User: The target is a nuclear transport factor 2 family protein from Pseudolabrys.

Target sequence: MRMTEAVSRATVEAFYEAYMSRDPERIGTFLDGDVEWHVGGPVDVMAVCGAWRGKAAVIDRFRNQVPKIIQFKKLDIEALLVDGGTSAMFGRVSSIHRATGRIINHRVSHLARYRDGKVTHFRVINDSLDAAEQFVGHRIDLNSDPDGAGGLIAV

Starting binder: SKEAIVRSMIAILKSIINDKELPPKKKEKVLDRYFDLDSKFFKGDDLDDLIEMANDIFKLIKSN

A model of the two together, with the target as the first chain:
């Protein structure tokens, strides 16, 4: 009876094959109609970040939005855990930043929830400072005073 | 250690590829080999093979 709330490892692996193919229609076959998709990070410097609701919005993200920002190269999976209706992935994503031609590679994790073999929730957690520095192409100075009179911060 | 050497070589290659103006066709070849090296290191492939791969990429970057 409670088997309808679980997802098989085979289904999760098939989803990741589709994900790595970057084929929006193939990815879409694994998405629930009301899927919630979240990519954490500073959207102002990492335009791949944000939140999308609904299968059509997520398909559009893969078809039209992400390819304009990065050229996906690979996802190297370190660990893929499946328990009940949830999967957790830890790995390393690699791409080329379209605007600068620079290599983007950083640690990443995914938390995904499934119902009837479809993804209902997908949350990407990036190594955000590392990733953001690669998108801007330089180290981000966390100590600077962008609006200060002398660049010093009284503590 | 050989692991630390390979990690350093990969980091140096990334810096060179990002900062050097390579001809587009050469850059494409170099990037393909860099990503293959990076993946193999992540997966724990033989370190002597990875050193050889890294040296081959360095040679490709330096070639005319």
């Amino acid at each position: 009876m409670r088997m309808t709330e679980a997802v098989s490892r085979a289904t999760v692996e098939a989803f990741y094959e589709a994900y790595m193919s970057r084929d929006p229609e193939r990815i879409g076959t694994f998405l629930d109609g009301d899927v919630e998709w979240h990519v954490g990070g500073p959207v102002d410097v990492m335009a791949v970040c944000g939140a999308w609701r609904g299968k059509a919005a997520v398909i559009d993200r893969f078809r039209n939005q992400v390819p304009k920002i990065i050229q996906f190269k690979k996802l190297d999976i370190e660990a893929l855990l499946v328990d009940g209706g949830t999967s957790a992935m830890f790995g390393r994503v690699s791409s080329i930043h379209r605007a600068t031609g620079r290599i983007i590679n950083h640690r990443v994790s995914h938390l995904a929830r499934y119902r009837d073999g479809k993804v209902t929730h997908f949350r990407v957690i990036n190594d955000s400072l590392d990733a953001a520095e690669q998108f801007v192409g330089h180290r981000i100075d966390l100590n600077s005073d962008p609006d200060g009179a002398g660049g010093l911060i009284a503590v | 250690s050989k692991e630390a050497i390979v990690r350093s070589m990969i980091a140096i290659l990334k810096s060179i590829i990002n900062d050097k103006e390579l001809p587009p066709k050469k850059k494409e070849k170099v990037l393909d080999r860099y990503f293959d090296l990076d993946s193999k290191f992540f997966k724990g492939d033989d370190l002597d093979d990875l050193i050889e791969m890294a040296n081959d990429i360095f040679k490709l970057i330096k070639s005319n």

Expert: All structures and binding effects here are predictions from models, not measurements.

User: What does glutamate in place of the binder's Lys62 do?

Expert: Lys62, in helix 3, has no steady contact with the target. Predicted affinity is lower, so the starting design remains the running best. Glutamate makes no contact either, which leaves the decrease unexplained.

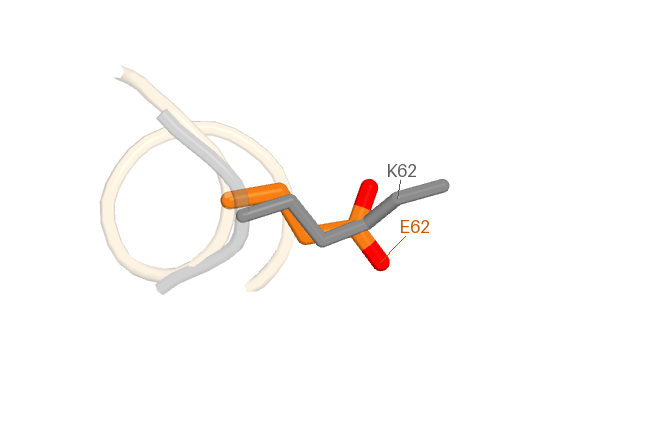
Glutamate in place of Lys62, with no target residue near enough to draw; close-ups show old side chains gray, new ones orange and target residues blue. Each close-up shows one of several predicted models, with close polar atoms joined by dashes; the discussion ignores those that don't recur across predictions.

User: And glutamine in place of Met53?

Expert: This helix 3 methionine is also off the interface. The change is predicted to be tolerated, with no real gain, and is not kept. Glutamine likewise stays clear of the target.

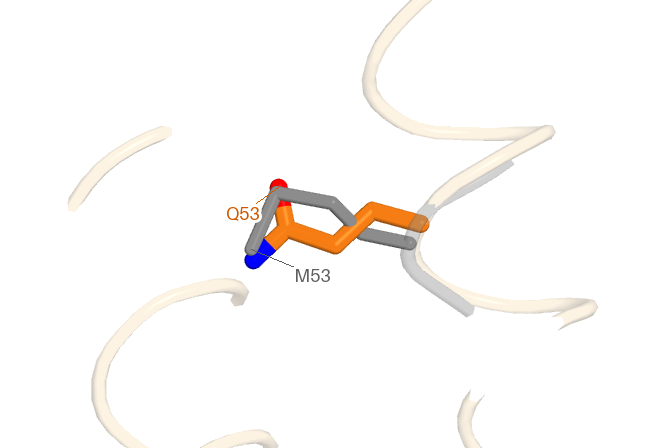
Glutamine in place of Met53, with no target residue nearby.

User: What about leucine in place of Asp38?

Expert: Asp38, in helix 2, forms salt bridges with the target's Lys74 and Arg92, though it lies near the like-charged Asp76. Predicted affinity decreases sharply, and no reliable binding arrangement emerges. A hydrocarbon side chain probably suits this charged patch poorly.

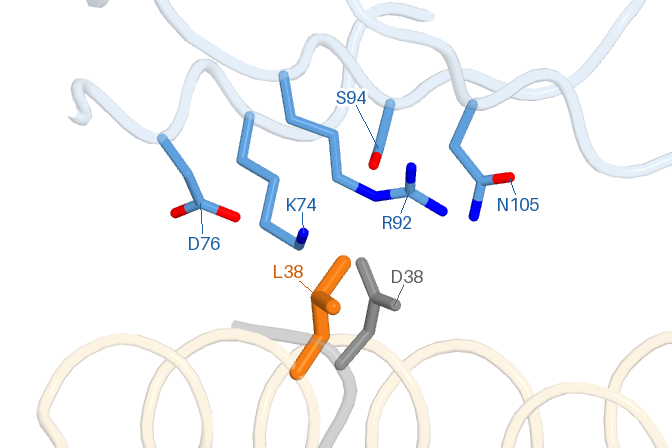
Leucine in place of Asp38, overlaid on the earlier pose, with target Lys74, Asp76 and Arg92.

User: Lysine in place of Tyr34?

Expert: This helix 2 tyrosine rests against the target's Ile103 and hydrogen-bonds to its Asn105. The change is predicted to be severely damaging, leaving the binder's placement uncertain. Flexible, charged lysine is presumably a poor substitute for a ring covering isoleucine.

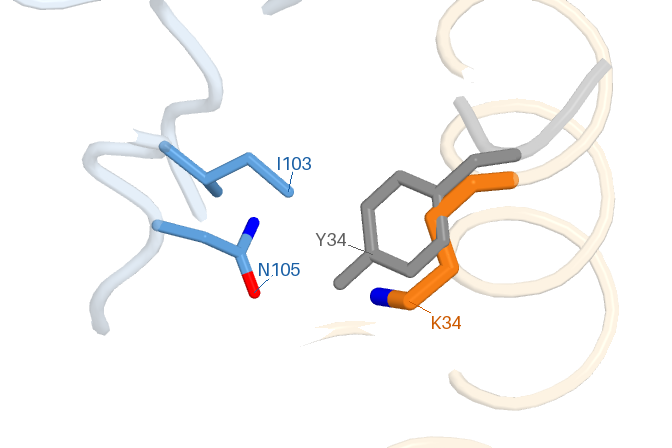
Lysine in place of Tyr34, with target Ile103 and Asn105.

User: How does leucine in place of Phe42 fare?

Expert: Phe42, in helix 2, lies across the target's Asp76, Glu78, Gly91 and Arg92. Predicted affinity is essentially unchanged, and phenylalanine stays. Leucine still touches target Asp76 and Arg92, although the binder's Asp38 loses its bridge to Arg92. A smaller hydrophobic group apparently covers enough of this surface.

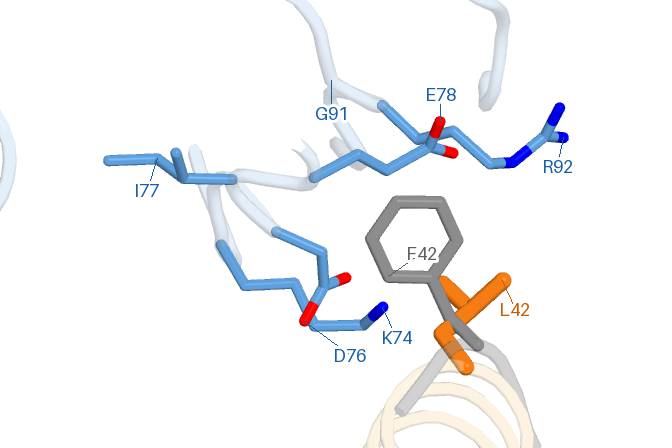
Leucine in place of Phe42, with target Asp76, Glu78, Gly91 and Arg92.

User: What about aspartate in place of Asn18, with asparagine in place of Asp38?

Expert: Asn18, in helix 1, touches the target's Arg102 and hydrogen-bonds to its Ile103 backbone; Asp38 pairs with target Lys74 and Arg92. Together the changes are expected to reduce affinity greatly, and no dependable complex is modelled. Aspartate lacks asparagine's hydrogen-bond donor, and asparagine lacks aspartate's charge, so either could be responsible.

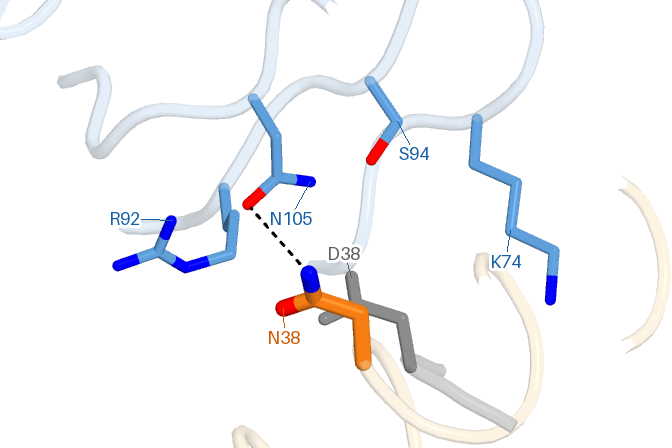
Asparagine in place of Asp38, with target Lys74 and Arg92.

User: Histidine in place of Asp19?

Expert: Asp19, in helix 1, makes a salt bridge with the target's Arg102. The variant is inferior by the score. Histidine finds no lasting contact, so the missing charge pair is the likely cost.

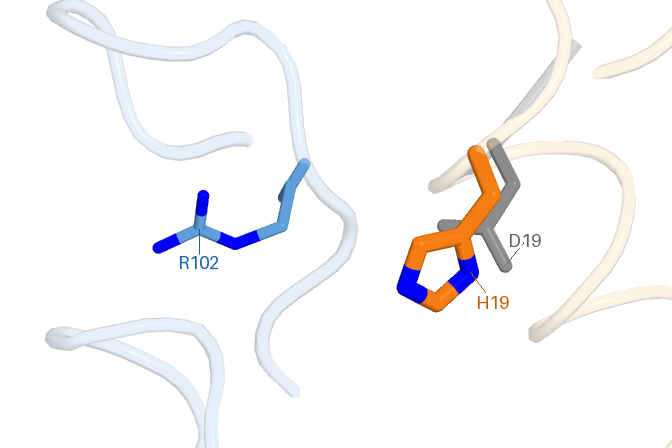
Histidine in place of Asp19, with target Arg102.

User: And aspartate in place of Lys27?

Expert: From helix 2, Lys27 hydrogen-bonds to the backbone of the target's Gly101. Predicted affinity is far lower, with no trustworthy placement of the binder. A negative charge may sit badly near a backbone oxygen, or may disturb the binder's own helix.

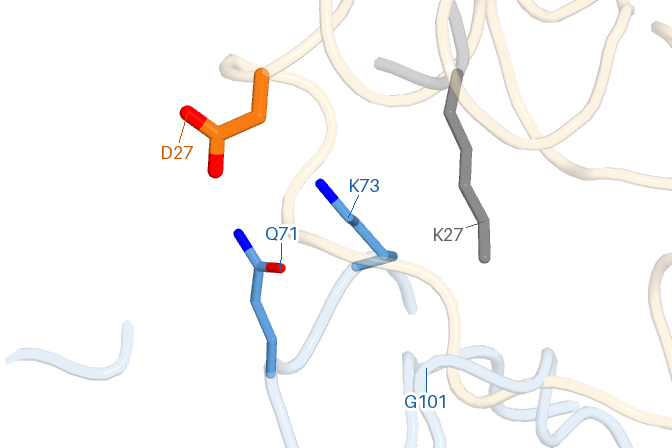
Aspartate in place of Lys27, overlaid on the earlier pose, with target Gln71, Lys73 and Gly101.

User: What about phenylalanine in place of Tyr34, with glutamine in place of Phe35?

Expert: Tyr34 meets the target's Ile103 and Asn105, while Phe35 nestles among its Lys73, Lys74, Ser94, Ile96 and Ile103. The pair is predicted to be highly damaging, and the modelled complex becomes unreliable. Losing the tyrosine hydroxyl, the neighboring hydrophobic ring or both could explain it.

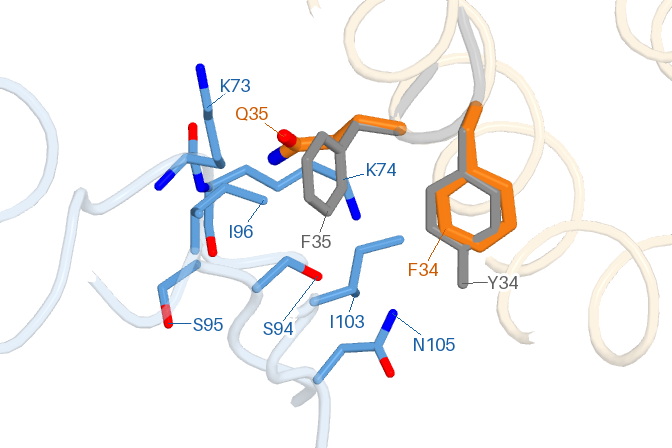
Phenylalanine in place of Tyr34 and glutamine in place of Phe35, overlaid on the earlier pose, with target Ile96, Ile103 and Asn105.

User: Alanine in place of Val30?

Expert: Val30, in helix 2, has no steady target contact. Predicted affinity increases, making this the running best. Alanine makes no contact either, but the binder's Lys43 gains a salt bridge to target Asp76, while Phe35 and Asp38 lose their contacts with target Lys74. Alanine favors helices more than valine does and may subtly reseat this one.

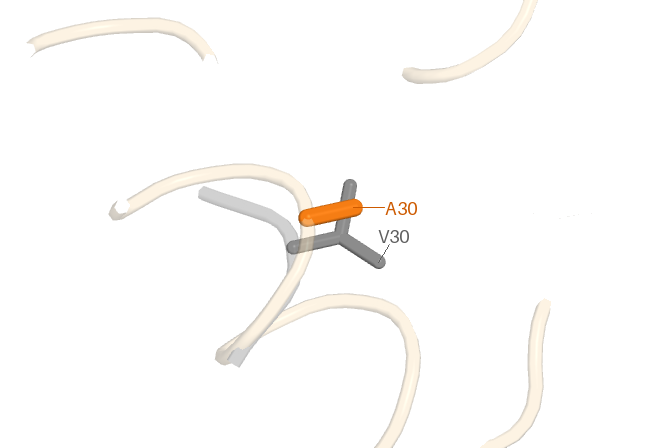
Alanine in place of Val30, with no target residue nearby.

User: Then phenylalanine in place of Lys43?

Expert: Lys43, in helix 2, now pairs with the target's Asp76. The change is expected to reduce affinity steeply, and no convincing complex appears. A bulky, uncharged ring is probably a poor partner for that carboxylate.

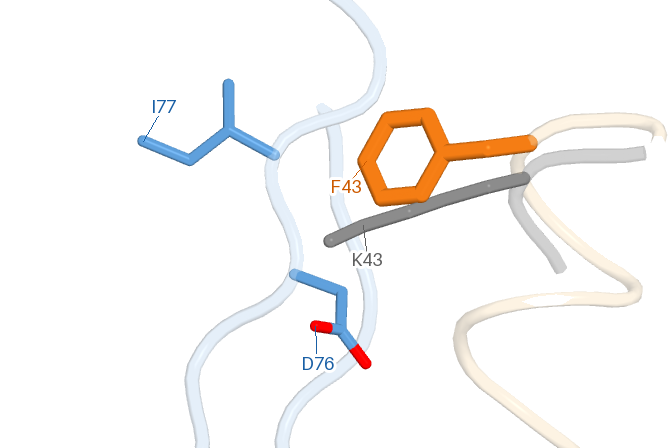
Phenylalanine in place of Lys43, overlaid on the earlier pose, with target Asp76 and Ile77.

User: Methionine in place of Arg33?

Expert: Arg33 sits in helix 2 without a steady target contact. The change is predicted to be advantageous and joins Ala30 in the running best. Methionine adds no contact, and the binder's Lys27 and Leu31 let go of target Gly101 and Ile96, respectively. The contacts do not explain the gain, but they suggest that Lys27's hydrogen bond is dispensable.

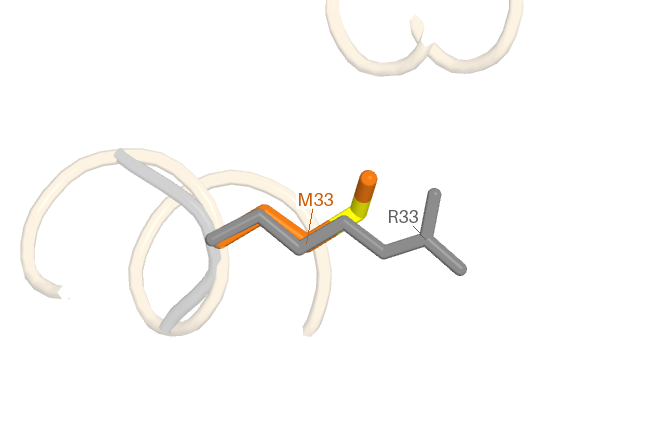
Methionine in place of Arg33, with no target residue nearby.

User: What about glutamine in place of Asp38, with asparagine in place of Phe42?

Expert: Asp38 bridges to the target's Arg92, and Phe42 covers its Asp76, Glu78, Gly91, Arg92 and now Arg107. Predicted affinity is much lower, and the binder's position is unresolved. Charge and hydrophobic cover vanish together, so neither can be blamed alone.

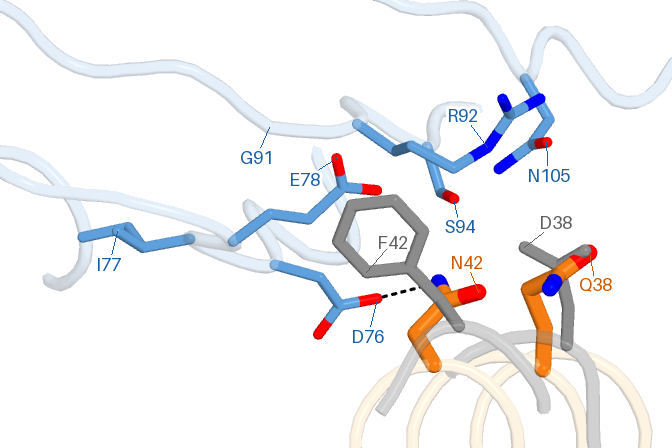
Glutamine in place of Asp38 and asparagine in place of Phe42, with target Asp76, Glu78 and Arg92.

User: Glutamate in place of both Ile12 and Lys59?

Expert: These residues, in helices 1 and 3, make no steady target contact. Predicted affinity is higher, and both changes enter the running best. Neither glutamate engages the target, though the binder's Lys43 now also presses against target Asp76. Extra negative charge might complement the target's basic binding site, but glutamate at position 62 did not help, and neither change is isolated.

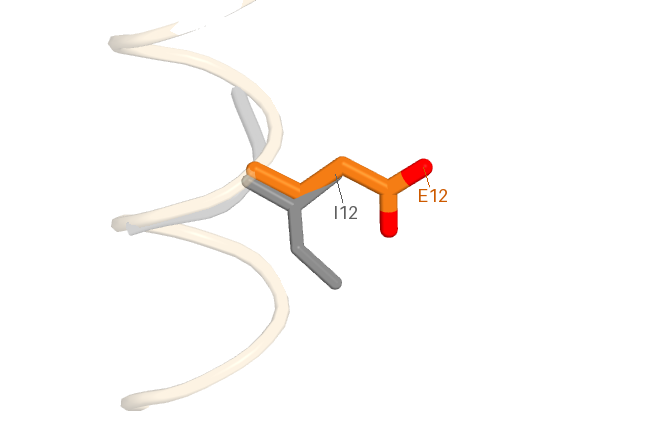
Glutamate in place of Ile12, with no target residue nearby.

User: And isoleucine in place of Phe42, with serine in place of Lys43?

Expert: Phe42 spreads over the patch around the target's Arg92, and Lys43 touches and pairs with its Asp76. The variant is far inferior by the score. Ile42 reaches only target Asp76, Ser43 holds nothing, and the binder's Asp38 and Ser39 lose their bonds to target Arg92 and Asp76, respectively. Further along, the binder's Asn18 gains contacts with target Arg102 and Ile103, and Lys27 regains target Gly101. These apparently cannot offset the loosening around positions 42 and 43.

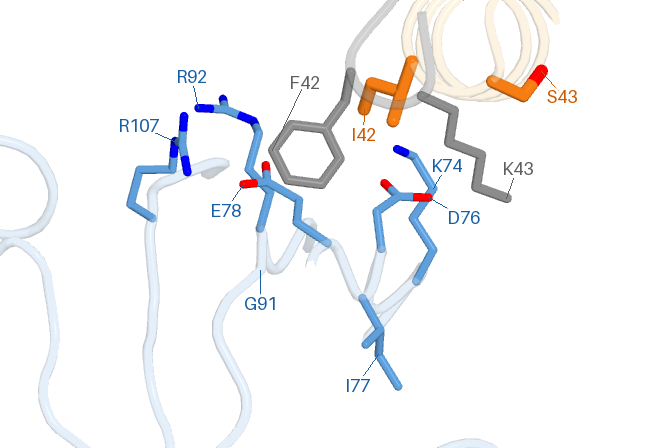
Isoleucine in place of Phe42 and serine in place of Lys43, with target Asp76, Glu78 and Arg92.

User: Lysine in place of Glu52?

Expert: Glu52, in helix 3, lies off the interface. Predicted affinity holds about level, and the change is not kept. Lysine also makes no contact, which may be why the charge reversal matters little.

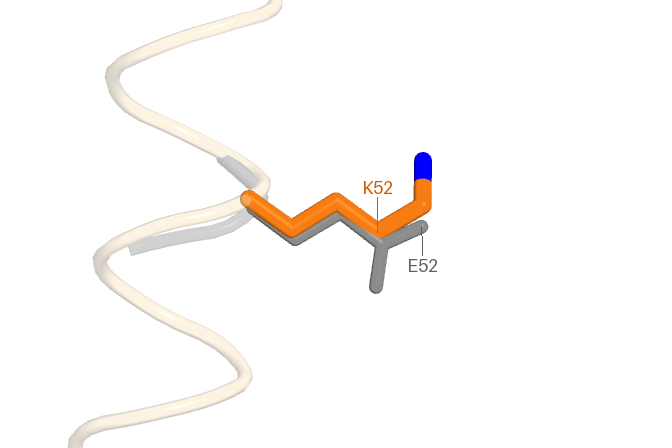
Lysine in place of Glu52, with no target residue nearby.

User: What does histidine in place of Phe35 do?

Expert: Phe35 sits against the target's Lys73, Ser94, Ile96 and Ile103. Predicted affinity decreases greatly. Histidine retains only target Lys73 and Ile96, though the binder's Leu31 returns to Ile96. The smaller, more polar ring probably fills this largely hydrophobic site poorly.

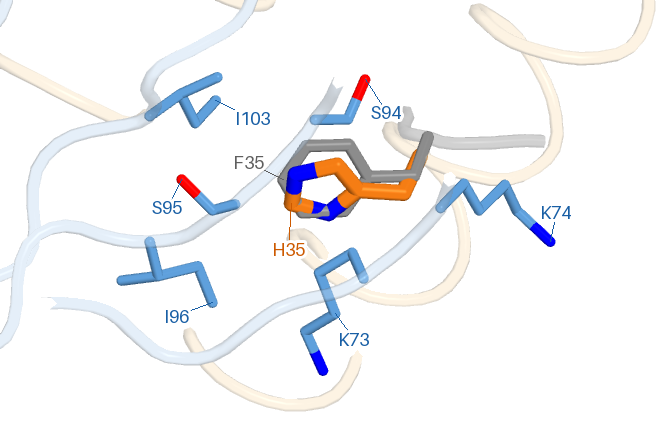
Histidine in place of Phe35, with target Lys73, Ser94, Ile96 and Ile103.

User: Leucine in place of Lys20, with glutamine in place of Met53?

Expert: Neither Lys20, in a loop, nor Met53 holds the target. The pair is predicted to be tolerated without benefit, so the running best stands. Both replacements stay off the interface, consistent with the neutral result for Gln53 alone.

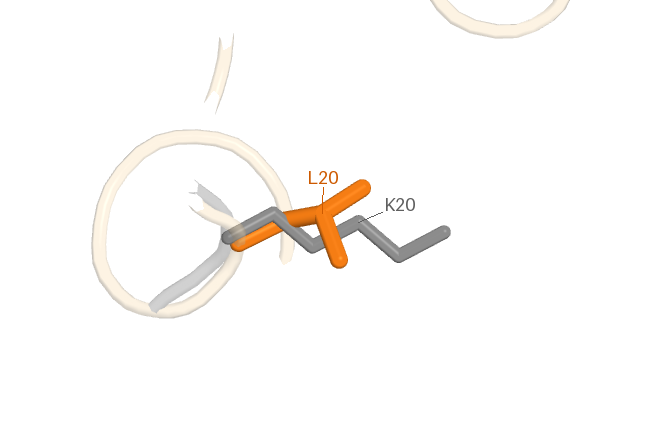
Leucine in place of Lys20, with no target residue nearby.

User: Which design is best overall?

Expert: The one carrying Glu12, Ala30, Met33 and Glu59. Its interface is confidently modelled and its predicted affinity is far higher than the starting design's, although none of these residues steadily touches the target.

Final binder: SKEAIVRSMIAELKSIINDKELPPKKKEKALDMYFDLDSKFFKGDDLDDLIEMANDIFELIKSN

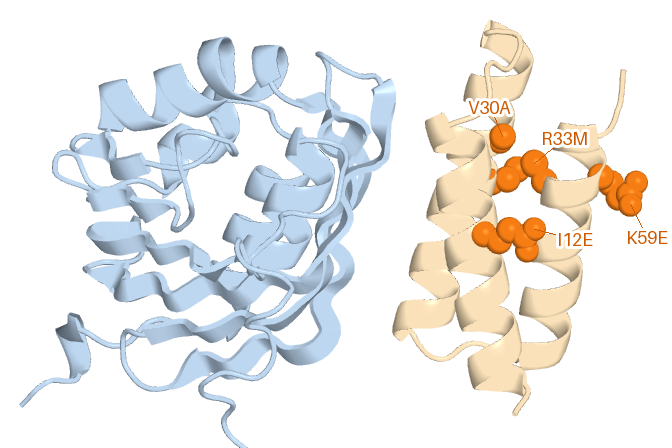
The final complex, with the target pale blue, the binder pale orange and changed side chains as orange spheres.

User: What does this target want from a binder?

Expert: The predictions favor hydrophobic cover on its strands, flanked by matched charges. The binder's Tyr34 and Phe35 are central, joining Lys14, Ile17 and Leu31 around target Ile103. Tyr34 and Lys14 also hydrogen-bond to target Asn105, and Asn18 to the target's backbone, though the roles of Lys14, Ile17 and Leu31 are untested. Position 42 suits phenylalanine or leucine against target Arg92.

Acidic side chains are favored at binder positions 19 and 38, facing target Arg102 and Arg92, and lysine at 43, beside Ser39, facing target Asp76. The predictions argue against removing those charges, putting polar residues at 35, or placing lysine at 34, aspartate at 27 or glutamate at 62. With the contact residues preserved, positions off the interface are worth exploring, since every predicted gain comes from them.